# Mutating a nanobody against a Pcc1-like subunit of the KEOPS complex

The surface in question is one face of a helix and the strands beside it, on a small Pcc1-like subunit of the KEOPS complex from an unclassified Methanoregula. It is largely hydrophobic, with charged side chains around its edges.

Target sequence: MQIEGTISTTHERAGCVADALRPDNLSSMETRAEGDRVITTISGRQVRSVIATVDDYLMNLAIAEDACSVSPHTAGAGRTRPAGKQEPR

The binder is a nanobody of 118 residues.

Starting sequence: QVKLEESGGGLVQAGGSLRLSCAASGSIDSNYAMGWFRQAPGKEREFVADILLSVDFKYYADSVKGRFTIYRDNYKNTVYLQMNSLKPEDTAVYYCNAYHHRLDEDYWGQGTQVTVSS

Co-folded model of the target and the binder:
């Protein structure tokens, strides 16, 4: 038995959001942008696993949206250098 | 406690449509997934469709994707299953389920019979 669901969310910069999400996607996910929407398909064989995957995806979506609500070139003074990624908050 | 009452089952010819309803009484919050399972005679209960109430995320078993649609009303206490293009293999007792995914607790309805004749 295969389970599949699709999340569609609206963003001013949907392409940016989709590109930010893909590096963190599990193999059970596929993300694309269409117009102002980000569309992610999540699949699995067990309901509880799908729920856990959705929870992880929503956390990453919030991070990606925050990153993309800033102008592409306003990064700079005051930004924390990365081992990595923006902190959620 | 949550109590679930299903309705909308019945007899329909193949290719037809039915809409199931599940009314919840009691406290339902965003920590619930509500949805439908079904059981045909001699088979194990199987997942059909679910909706996470926190984000309105909907997911389906492969066998019903594109034919069945799950949704809820604006008041959050009733979930519907629109079943289109029904096949004889959809014949089963359909059970509403409410799952509290933080407490790992399930609540079940009594079931409603759906019979699809060829």
């Amino acid at each position: 038995m295969q389970i599949e669901g699709t999340i569609s969310t609206t963003h001013e910069r949907a392409g940016c959001v989709a590109d930010a999400l893909r590096p963190d996607n599990l193999s059970s996910m596929e993300t694309r942008a269409e117009g102002d929407r980000v569309i992610t398909t999540i699949s699995g064989r067990q309901v509880r696993s799908v729920i856990a995957t959705v929870d992880d995806y929503l956390m990453n979506l919030a991070i990606a949206e925050d990153a993309c609500s800033v102008s592409p070139h306003t990064a700079g003074a005051g930004r924390t250098r990365p081992a990595g990624k923006q902190e959620p908050r | 406690q949550v109590k679930l009452e299903e309705s909308g089952g019945g007899l329909v010819q193949a290719g037809g449509s039915l809409r199931l309803s599940c009314a919840a009484s009691g406290s339902i919050d965003s920590n619930y997934a509500m949805g439908w399972f079904r059981q045909a005679p001699g088979k194990e209960r199987e997942f059909v469709a679910d909706i996470l109430l926190s984000v309105d995320f909907k997911y389906y078993a492969d066998s019903v994707k594109g034919r069945f649609t799950i949704y809820r009303d604006n008041y959050k206490n009733t979930v519907y299953l629109q079943m289109n293009s029904l096949k004889p293999e959809d014949t089963a007792v359909y059970y509403c389920n409410a799952y509290h995914h933080r407490l790992d607790e399930d609540y079940w309805g009594q079931g409603t019979q759906v019979t699809v004749s060829s």

Both chains are numbered sequentially, without an antibody numbering scheme. Every structure and binding outcome here is a prediction from a modeled interface, not a measurement.

The target's helix presents Val47, Val50, Ile51, Val54, Tyr57 and Leu58, along with the charged Arg48 and Asp55. Its strands contribute Gln2 through Gly5, Ile7 and Ile42. Each design is made from, and compared with, the reference, meaning the best design so far. At first this is the starting nanobody, which the model cannot place on the target with confidence.

## Design 1: Y59H+Y99F

Binder Tyr59 in CDR2 becomes histidine and Tyr99 in CDR3 becomes phenylalanine. Neither tyrosine has a reliable partner on the target. The pair is expected to reduce affinity and is dropped. The placement remains uncertain, so contacts offer no explanation.

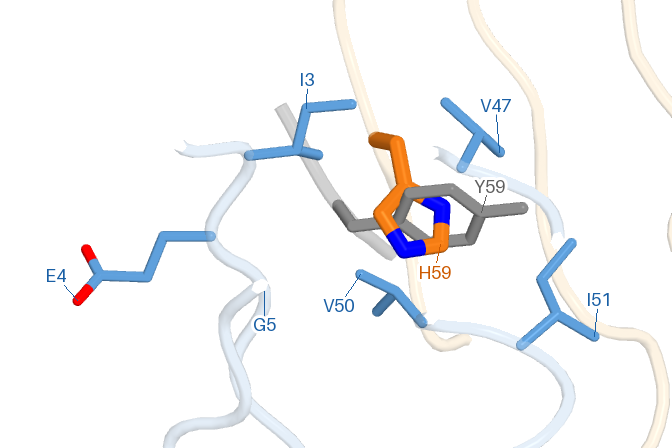
Y59H, with the old side chain gray, the new one orange and target residues blue, including Ile3, Glu4 and Val50. Throughout, dashed lines are the polar contacts of just the one model drawn; the text goes by what most predictions agree on, which may be fewer bonds.

## Design 2: F57W+Y99W+D106Y

Binder Phe57 in CDR2, with Tyr99 and Asp106 in CDR3, all still without assignable contacts, give way to larger aromatic residues. Affinity is again expected to fall, and the starting sequence stays. The added rings do not settle the nanobody onto the target, and their separate effects are unknown.

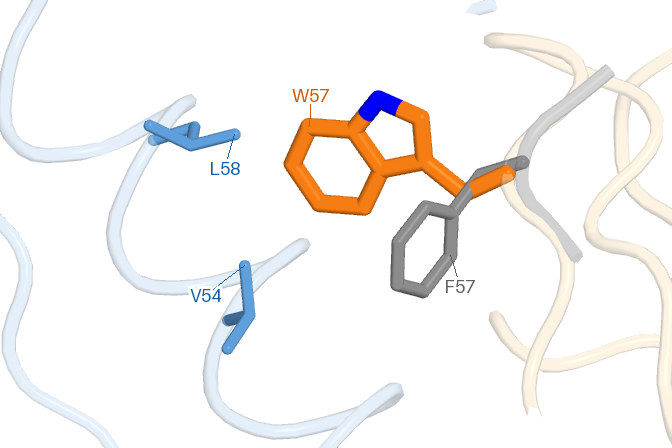
F57W near target Val54 and Leu58, with the old binder laid onto the new pose.

## Design 3: Y99I

Binder Tyr99, with no established partner, becomes isoleucine. This single mutation is expected to enhance affinity, and it becomes the reference.

The model now places the nanobody confidently, with Ile99 against target Ile51. A compact, branched hydrophobic side chain probably fits this part of the helix better than a ring, consistent with the phenylalanine and tryptophan designs.

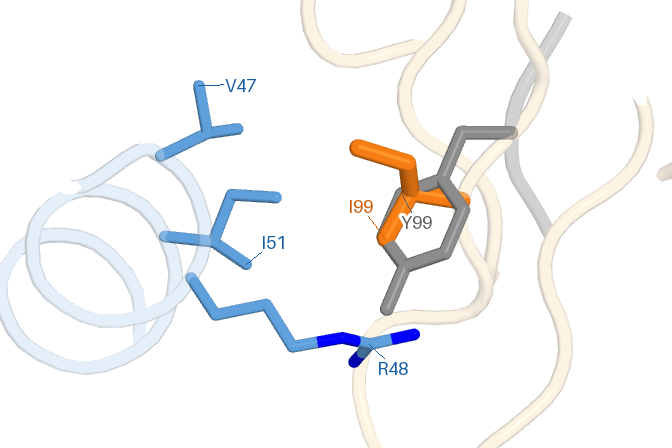
Y99I beside target Val47, Arg48 and Ile51.

## Design 4: L52R+F57Y+I99L

In CDR2, binder Leu52 rests on target Val54, and Phe57 lies across target Gly5, Thr6, Ile7 and Val54. Both are mutated, along with Ile99, the partner of target Ile51. The combination is expected to reduce affinity sharply and is discarded.

The binding orientation becomes uncertain again. Arginine brings a charge to a hydrophobic contact, a plausible cause, although the tyrosine hydroxyl or leucine's different branching could also matter.

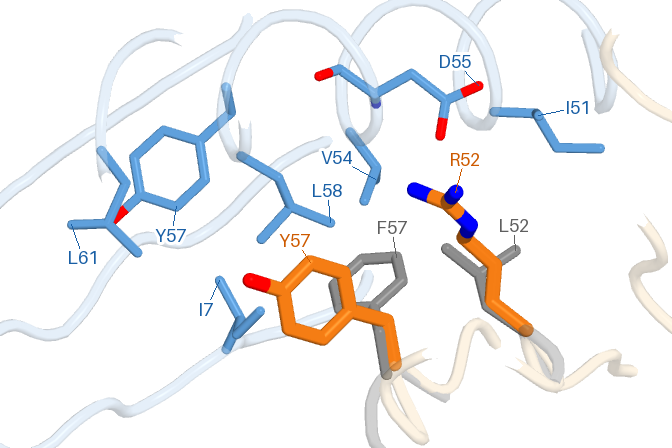
F57Y and L52R near target Ile7, Val54 and Leu58, with the variant laid onto the earlier design's pose.

## Design 5: F57W+Y59F

Binder Phe57, which bridges the target's first strand and Val54, grows to tryptophan. Binder Tyr59, which touches target Ile3 and Val50, loses its hydroxyl. A large gain in affinity is expected, and both mutations enter the reference.

Trp57 keeps target Ile7 and Val54, trading Gly5 and Thr6 for the helix residues Tyr57 and Leu58. Phe59 now meets target Glu4, Gly5, Ile42, Val50 and Val54. Elsewhere, binder Ile99 gains target Val47, while binder Phe47 leaves target Met1.

The two rings appear to fill the seam between strand and helix more fully, and phenylalanine has no hydroxyl to bury there. The credit belongs to the pair. F57W also appears in design 2, so its value probably depends on the surrounding sequence.

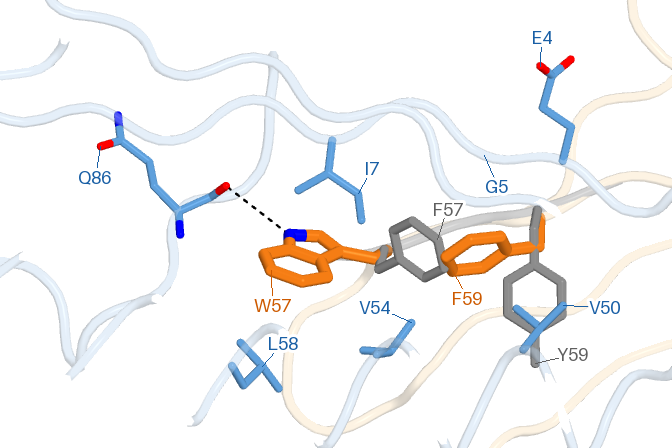
F57W and Y59F among target Glu4, Gly5, Ile7, Val50, Val54 and Leu58.

## Design 6: D56G+H101N+D104S

Binder His101 in CDR3 sits against target Ile51 and Asp55 and hydrogen-bonds to the latter. Binder Asp104 only grazes target Arg48, and Asp56 has no lasting contact. Replacing all three is expected to reduce affinity greatly, so the reference stands.

No dependable pose remains. His101 has the most to lose, since asparagine can hydrogen-bond but lacks a ring to lay on Ile51. Glycine at 56 might also loosen CDR2.

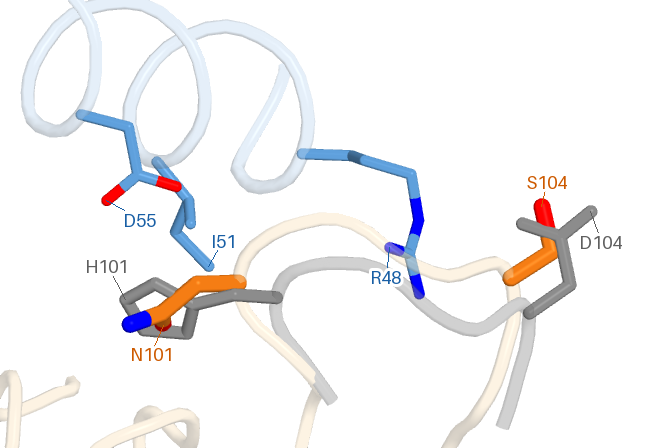
H101N and D104S near target Arg48, Ile51 and Asp55.

## Design 7: L52W+V55Y+D56N

Binder Leu52 and Val55, which touch target Val54 and Leu58 respectively, become large aromatics, while the uninvolved Asp56 loses its charge. Expected affinity drops steeply, and none of the three is kept. The model can no longer position the nanobody reliably, perhaps because the new rings crowd CDR2 against the helix.

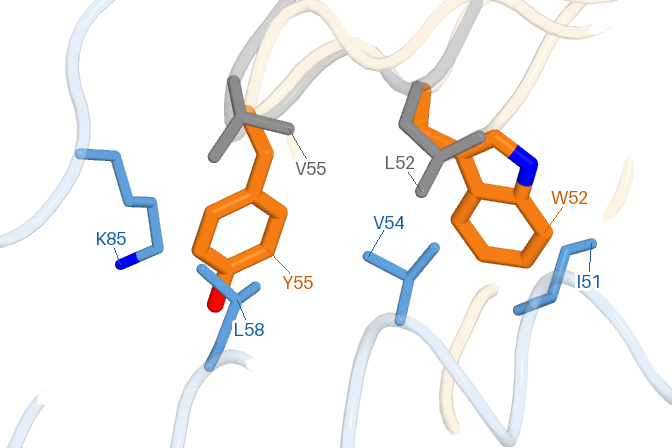
V55Y and L52W near target Ile51, Val54 and Leu58, with the variant laid onto the earlier design's pose.

## Design 8: A33R+L52R+I99F

Binder Ala33 in CDR1 brushes target Ile51, Leu52 contacts target Val54, and Ile99 nestles against target Val47, Arg48 and Ile51. Together, their mutations are expected to reduce affinity by a wide margin and are set aside.

The pose becomes unreliable. Two arginines facing hydrophobic surface and a ring back at position 99 are all plausible causes that this design cannot separate.

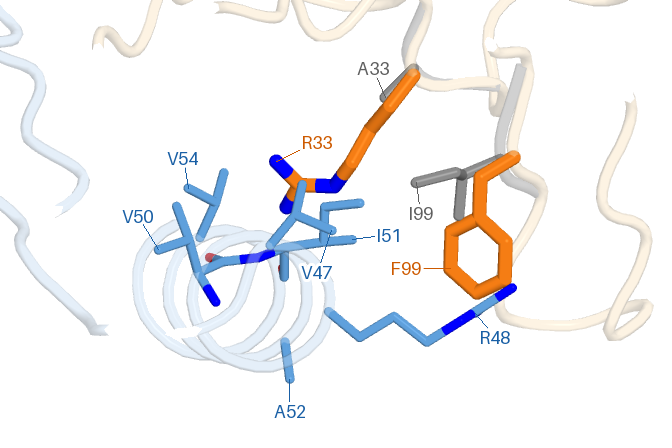
I99F and A33R near target Val47, Arg48, Ile51 and Val54, with the variant laid onto the earlier design's pose.

## Design 9: D104E

Binder Asp104, in slight contact with target Arg48, is lengthened to glutamate. Affinity is expected to stay about the same, and the reference keeps Asp104. Glu104 finds no steady partner, which suggests that the original contact contributes little.

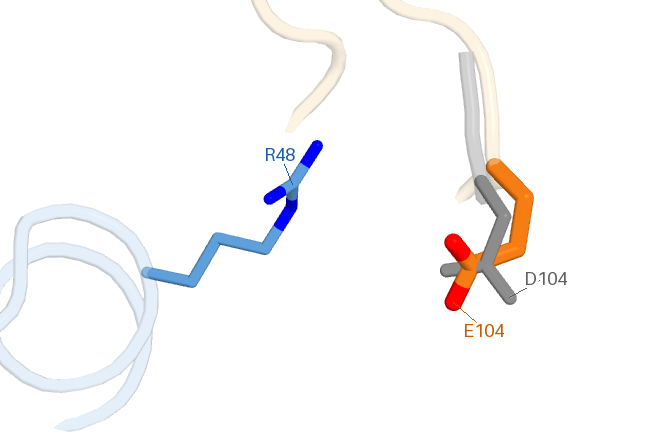
D104E near target Arg48.

## Design 10: L52F+S54N+D106A

Binder Leu52 lies on target Val54, Ser54 has no persistent contact, and Asp106 forms a salt bridge with target Arg48. The three mutations are expected to enhance affinity, and all pass into the reference.

Phe52 spreads over target Val50, Ile51 and Val54, while Asn54 just reaches target Leu58. Ala106 gives up the salt bridge, but the backbone of binder Leu103 now hydrogen-bonds to Arg48, and binder Phe59 adds target Ile3. Broader hydrophobic contact at 52 is a likely contributor, though it is not tested alone. Exposed salt bridges compete with water, which may be why this one can be spared.

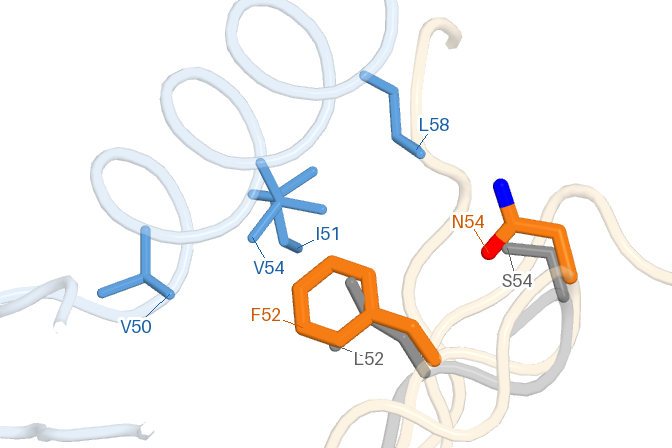
L52F and S54N against target Val50, Ile51, Val54 and Leu58.

## Design 11: E105I

Binder Glu105 in CDR3, which skims target Arg48, becomes isoleucine. No appreciable change in affinity is expected, so Glu105 stays. Ile105 makes the same marginal contact, suggesting that charge matters little here.

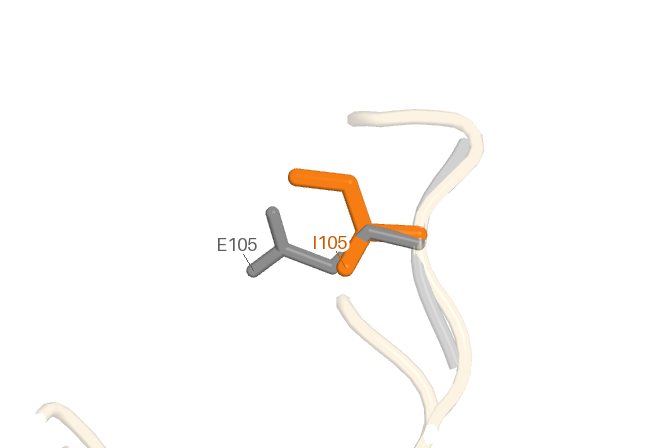
E105I, with no target residue close enough to be drawn.

## Design 12: F52W+D56W+L103I

Binder Phe52 covers target Val50, Ile51 and Val54, Asp56 lightly touches target Gln86, and the Leu103 backbone bonds to target Arg48. Mutating them is expected to reduce affinity severely, leaving the reference in place.

The model loses confidence in the arrangement. As in design 7, tryptophan may be too large for position 52, although both designs carry other mutations.

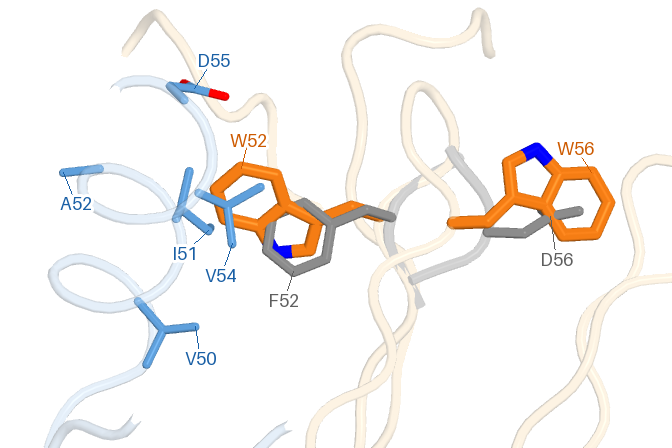
F52W and D56W near target Val50, Ile51, Val54 and Asp55, with the variant laid onto the earlier design's pose.

## Design 13: F52W+F59Q+E105Q

This design alters binder Phe52 on the target helix, Phe59 between that helix and the strands, and Glu105 at the fringe of target Arg48. The expected result is much lower affinity, and the mutations are not retained.

No convincing pose emerges. Besides the possible crowding at 52, glutamine puts a polar amide where Phe59 lies on hydrophobic surface. E105Q is a less likely cause, given that isoleucine is tolerated there.

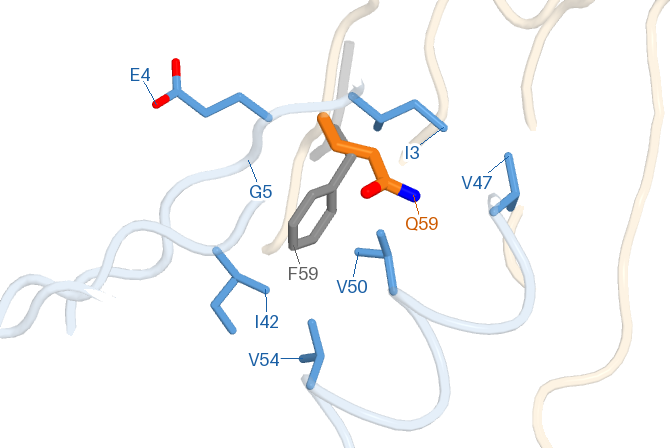
F59Q among target Ile3, Glu4, Gly5, Ile42, Val50 and Val54.

## Design 14: N54D+K58N+L103I

Binder Asn54 grazes target Leu58, binder Lys58 brushes target Glu4 and Gly5, and Leu103 bonds to target Arg48 through its backbone. Their replacements are expected to reduce affinity substantially and are not carried forward.

Here the pose survives. Asp54 still grazes target Leu58, Asn58 lightly meets target Gly5 and Thr6, and Ile103 keeps the hydrogen bond, while binder Phe52 loses target Val50. These modest shifts do not explain so large a drop. The added negative charge in CDR2, facing a target with Glu4 and Asp55, may contribute.

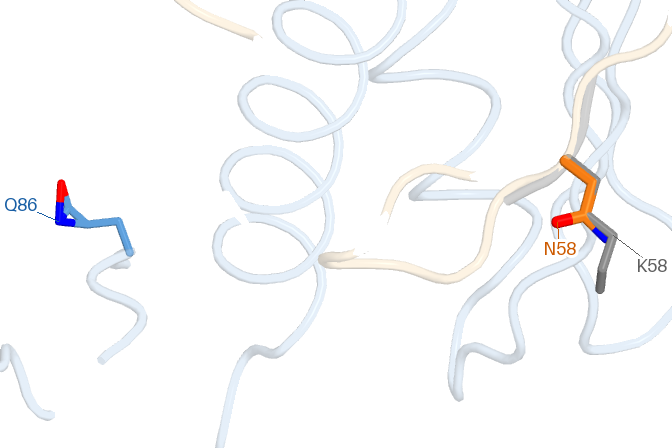
K58N near target Gln86.

## Design 15: D50G+L103P+E105Q

Binder Asp50 in CDR2 is in faint contact with target Val47. It is mutated along with Leu103 and Glu105, which meet target Arg48 through a backbone hydrogen bond and a slight touch respectively. A large loss of affinity is expected, and the reference is unchanged.

The nanobody has no well-defined placement. Proline constrains the backbone and lacks an amide hydrogen, so it may reshape CDR3, while glycine could loosen the base of CDR2.

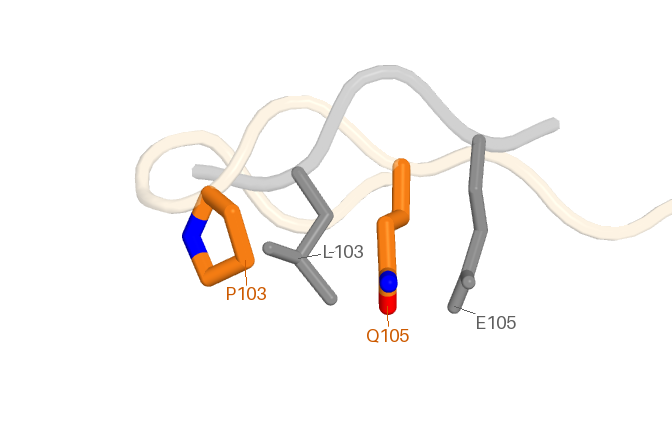
L103P and E105Q, with no target residue close enough to be drawn.

## Design 16: K58I+F59Y+D104G

Binder Phe59, seated between the target's strands and helix, regains its hydroxyl. Binder Lys58, at the edge of target Glu4 and Gly5, and Asp104, near target Arg48, change too. This set is expected to reduce affinity heavily and is dropped.

The pose is again uncertain. A hydroxyl at 59 may be unfavorable, in line with design 5. However, design 3 holds a pose with Tyr59, so the other mutations may well share responsibility.

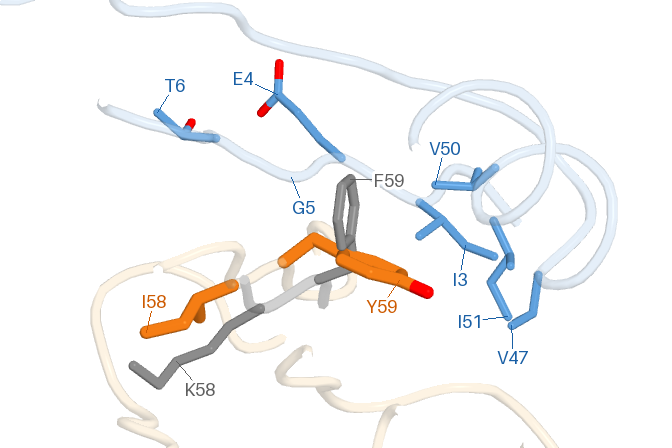
F59Y and K58I near target Ile3, Glu4, Gly5 and Val50.

## The best design

Design 10 is the best overall, carrying L52F+S54N+F57W+Y59F+Y99I+D106A. It has a confidently modeled interface and is expected to have far higher affinity than the starting nanobody.

Final sequence: QVKLEESGGGLVQAGGSLRLSCAASGSIDSNYAMGWFRQAPGKEREFVADIFLNVDWKFYADSVKGRFTIYRDNYKNTVYLQMNSLKPEDTAVYYCNAIHHRLDEAYWGQGTQVTVSS

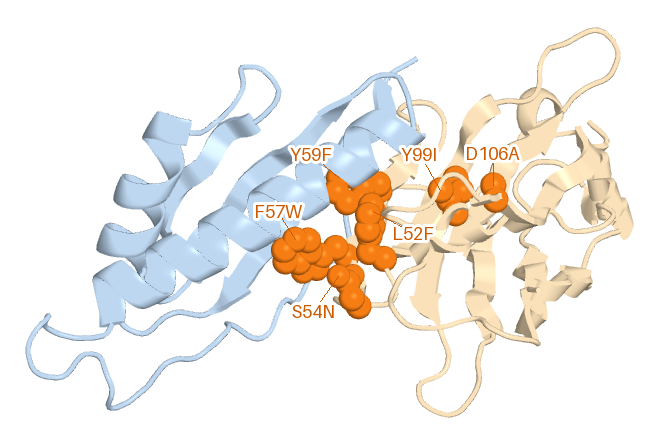
The final complex, with the target pale blue, the binder pale orange and side chains that differ from the start as orange spheres.

## What this target wants from a binder

The predictions favor hydrophobic coverage of the helix and its seam with the strands. In CDR2, that means phenylalanine at 52 over target Val50, Ile51 and Val54, valine at 55 on target Leu58, tryptophan at 57 reaching from target Ile7 to Leu58, and phenylalanine at 59 in the seam. In CDR3, they favor isoleucine at 99, the only gain traced to a single mutation, and histidine at 101 against target Ile51 and Asp55.

The binder's framework completes the modeled interface. Phe37 and Phe47 cover target Val47, the backbones of Tyr60 and Asp62 hydrogen-bond to the backbones of target Glu4 and Gln2, and Lys65 forms a salt bridge with Glu4. Target Arg48 is held by the backbones of binder His100 and Leu103, while the acidic side chains at 104 to 106 appear to matter less.

The predictions argue against arginine or tryptophan at binder position 52, polar groups at 59, rings at 99, and glycine or proline substitutions in the contacting loops. Most of these warnings come from combined mutations, so they are tendencies rather than verdicts on single residues.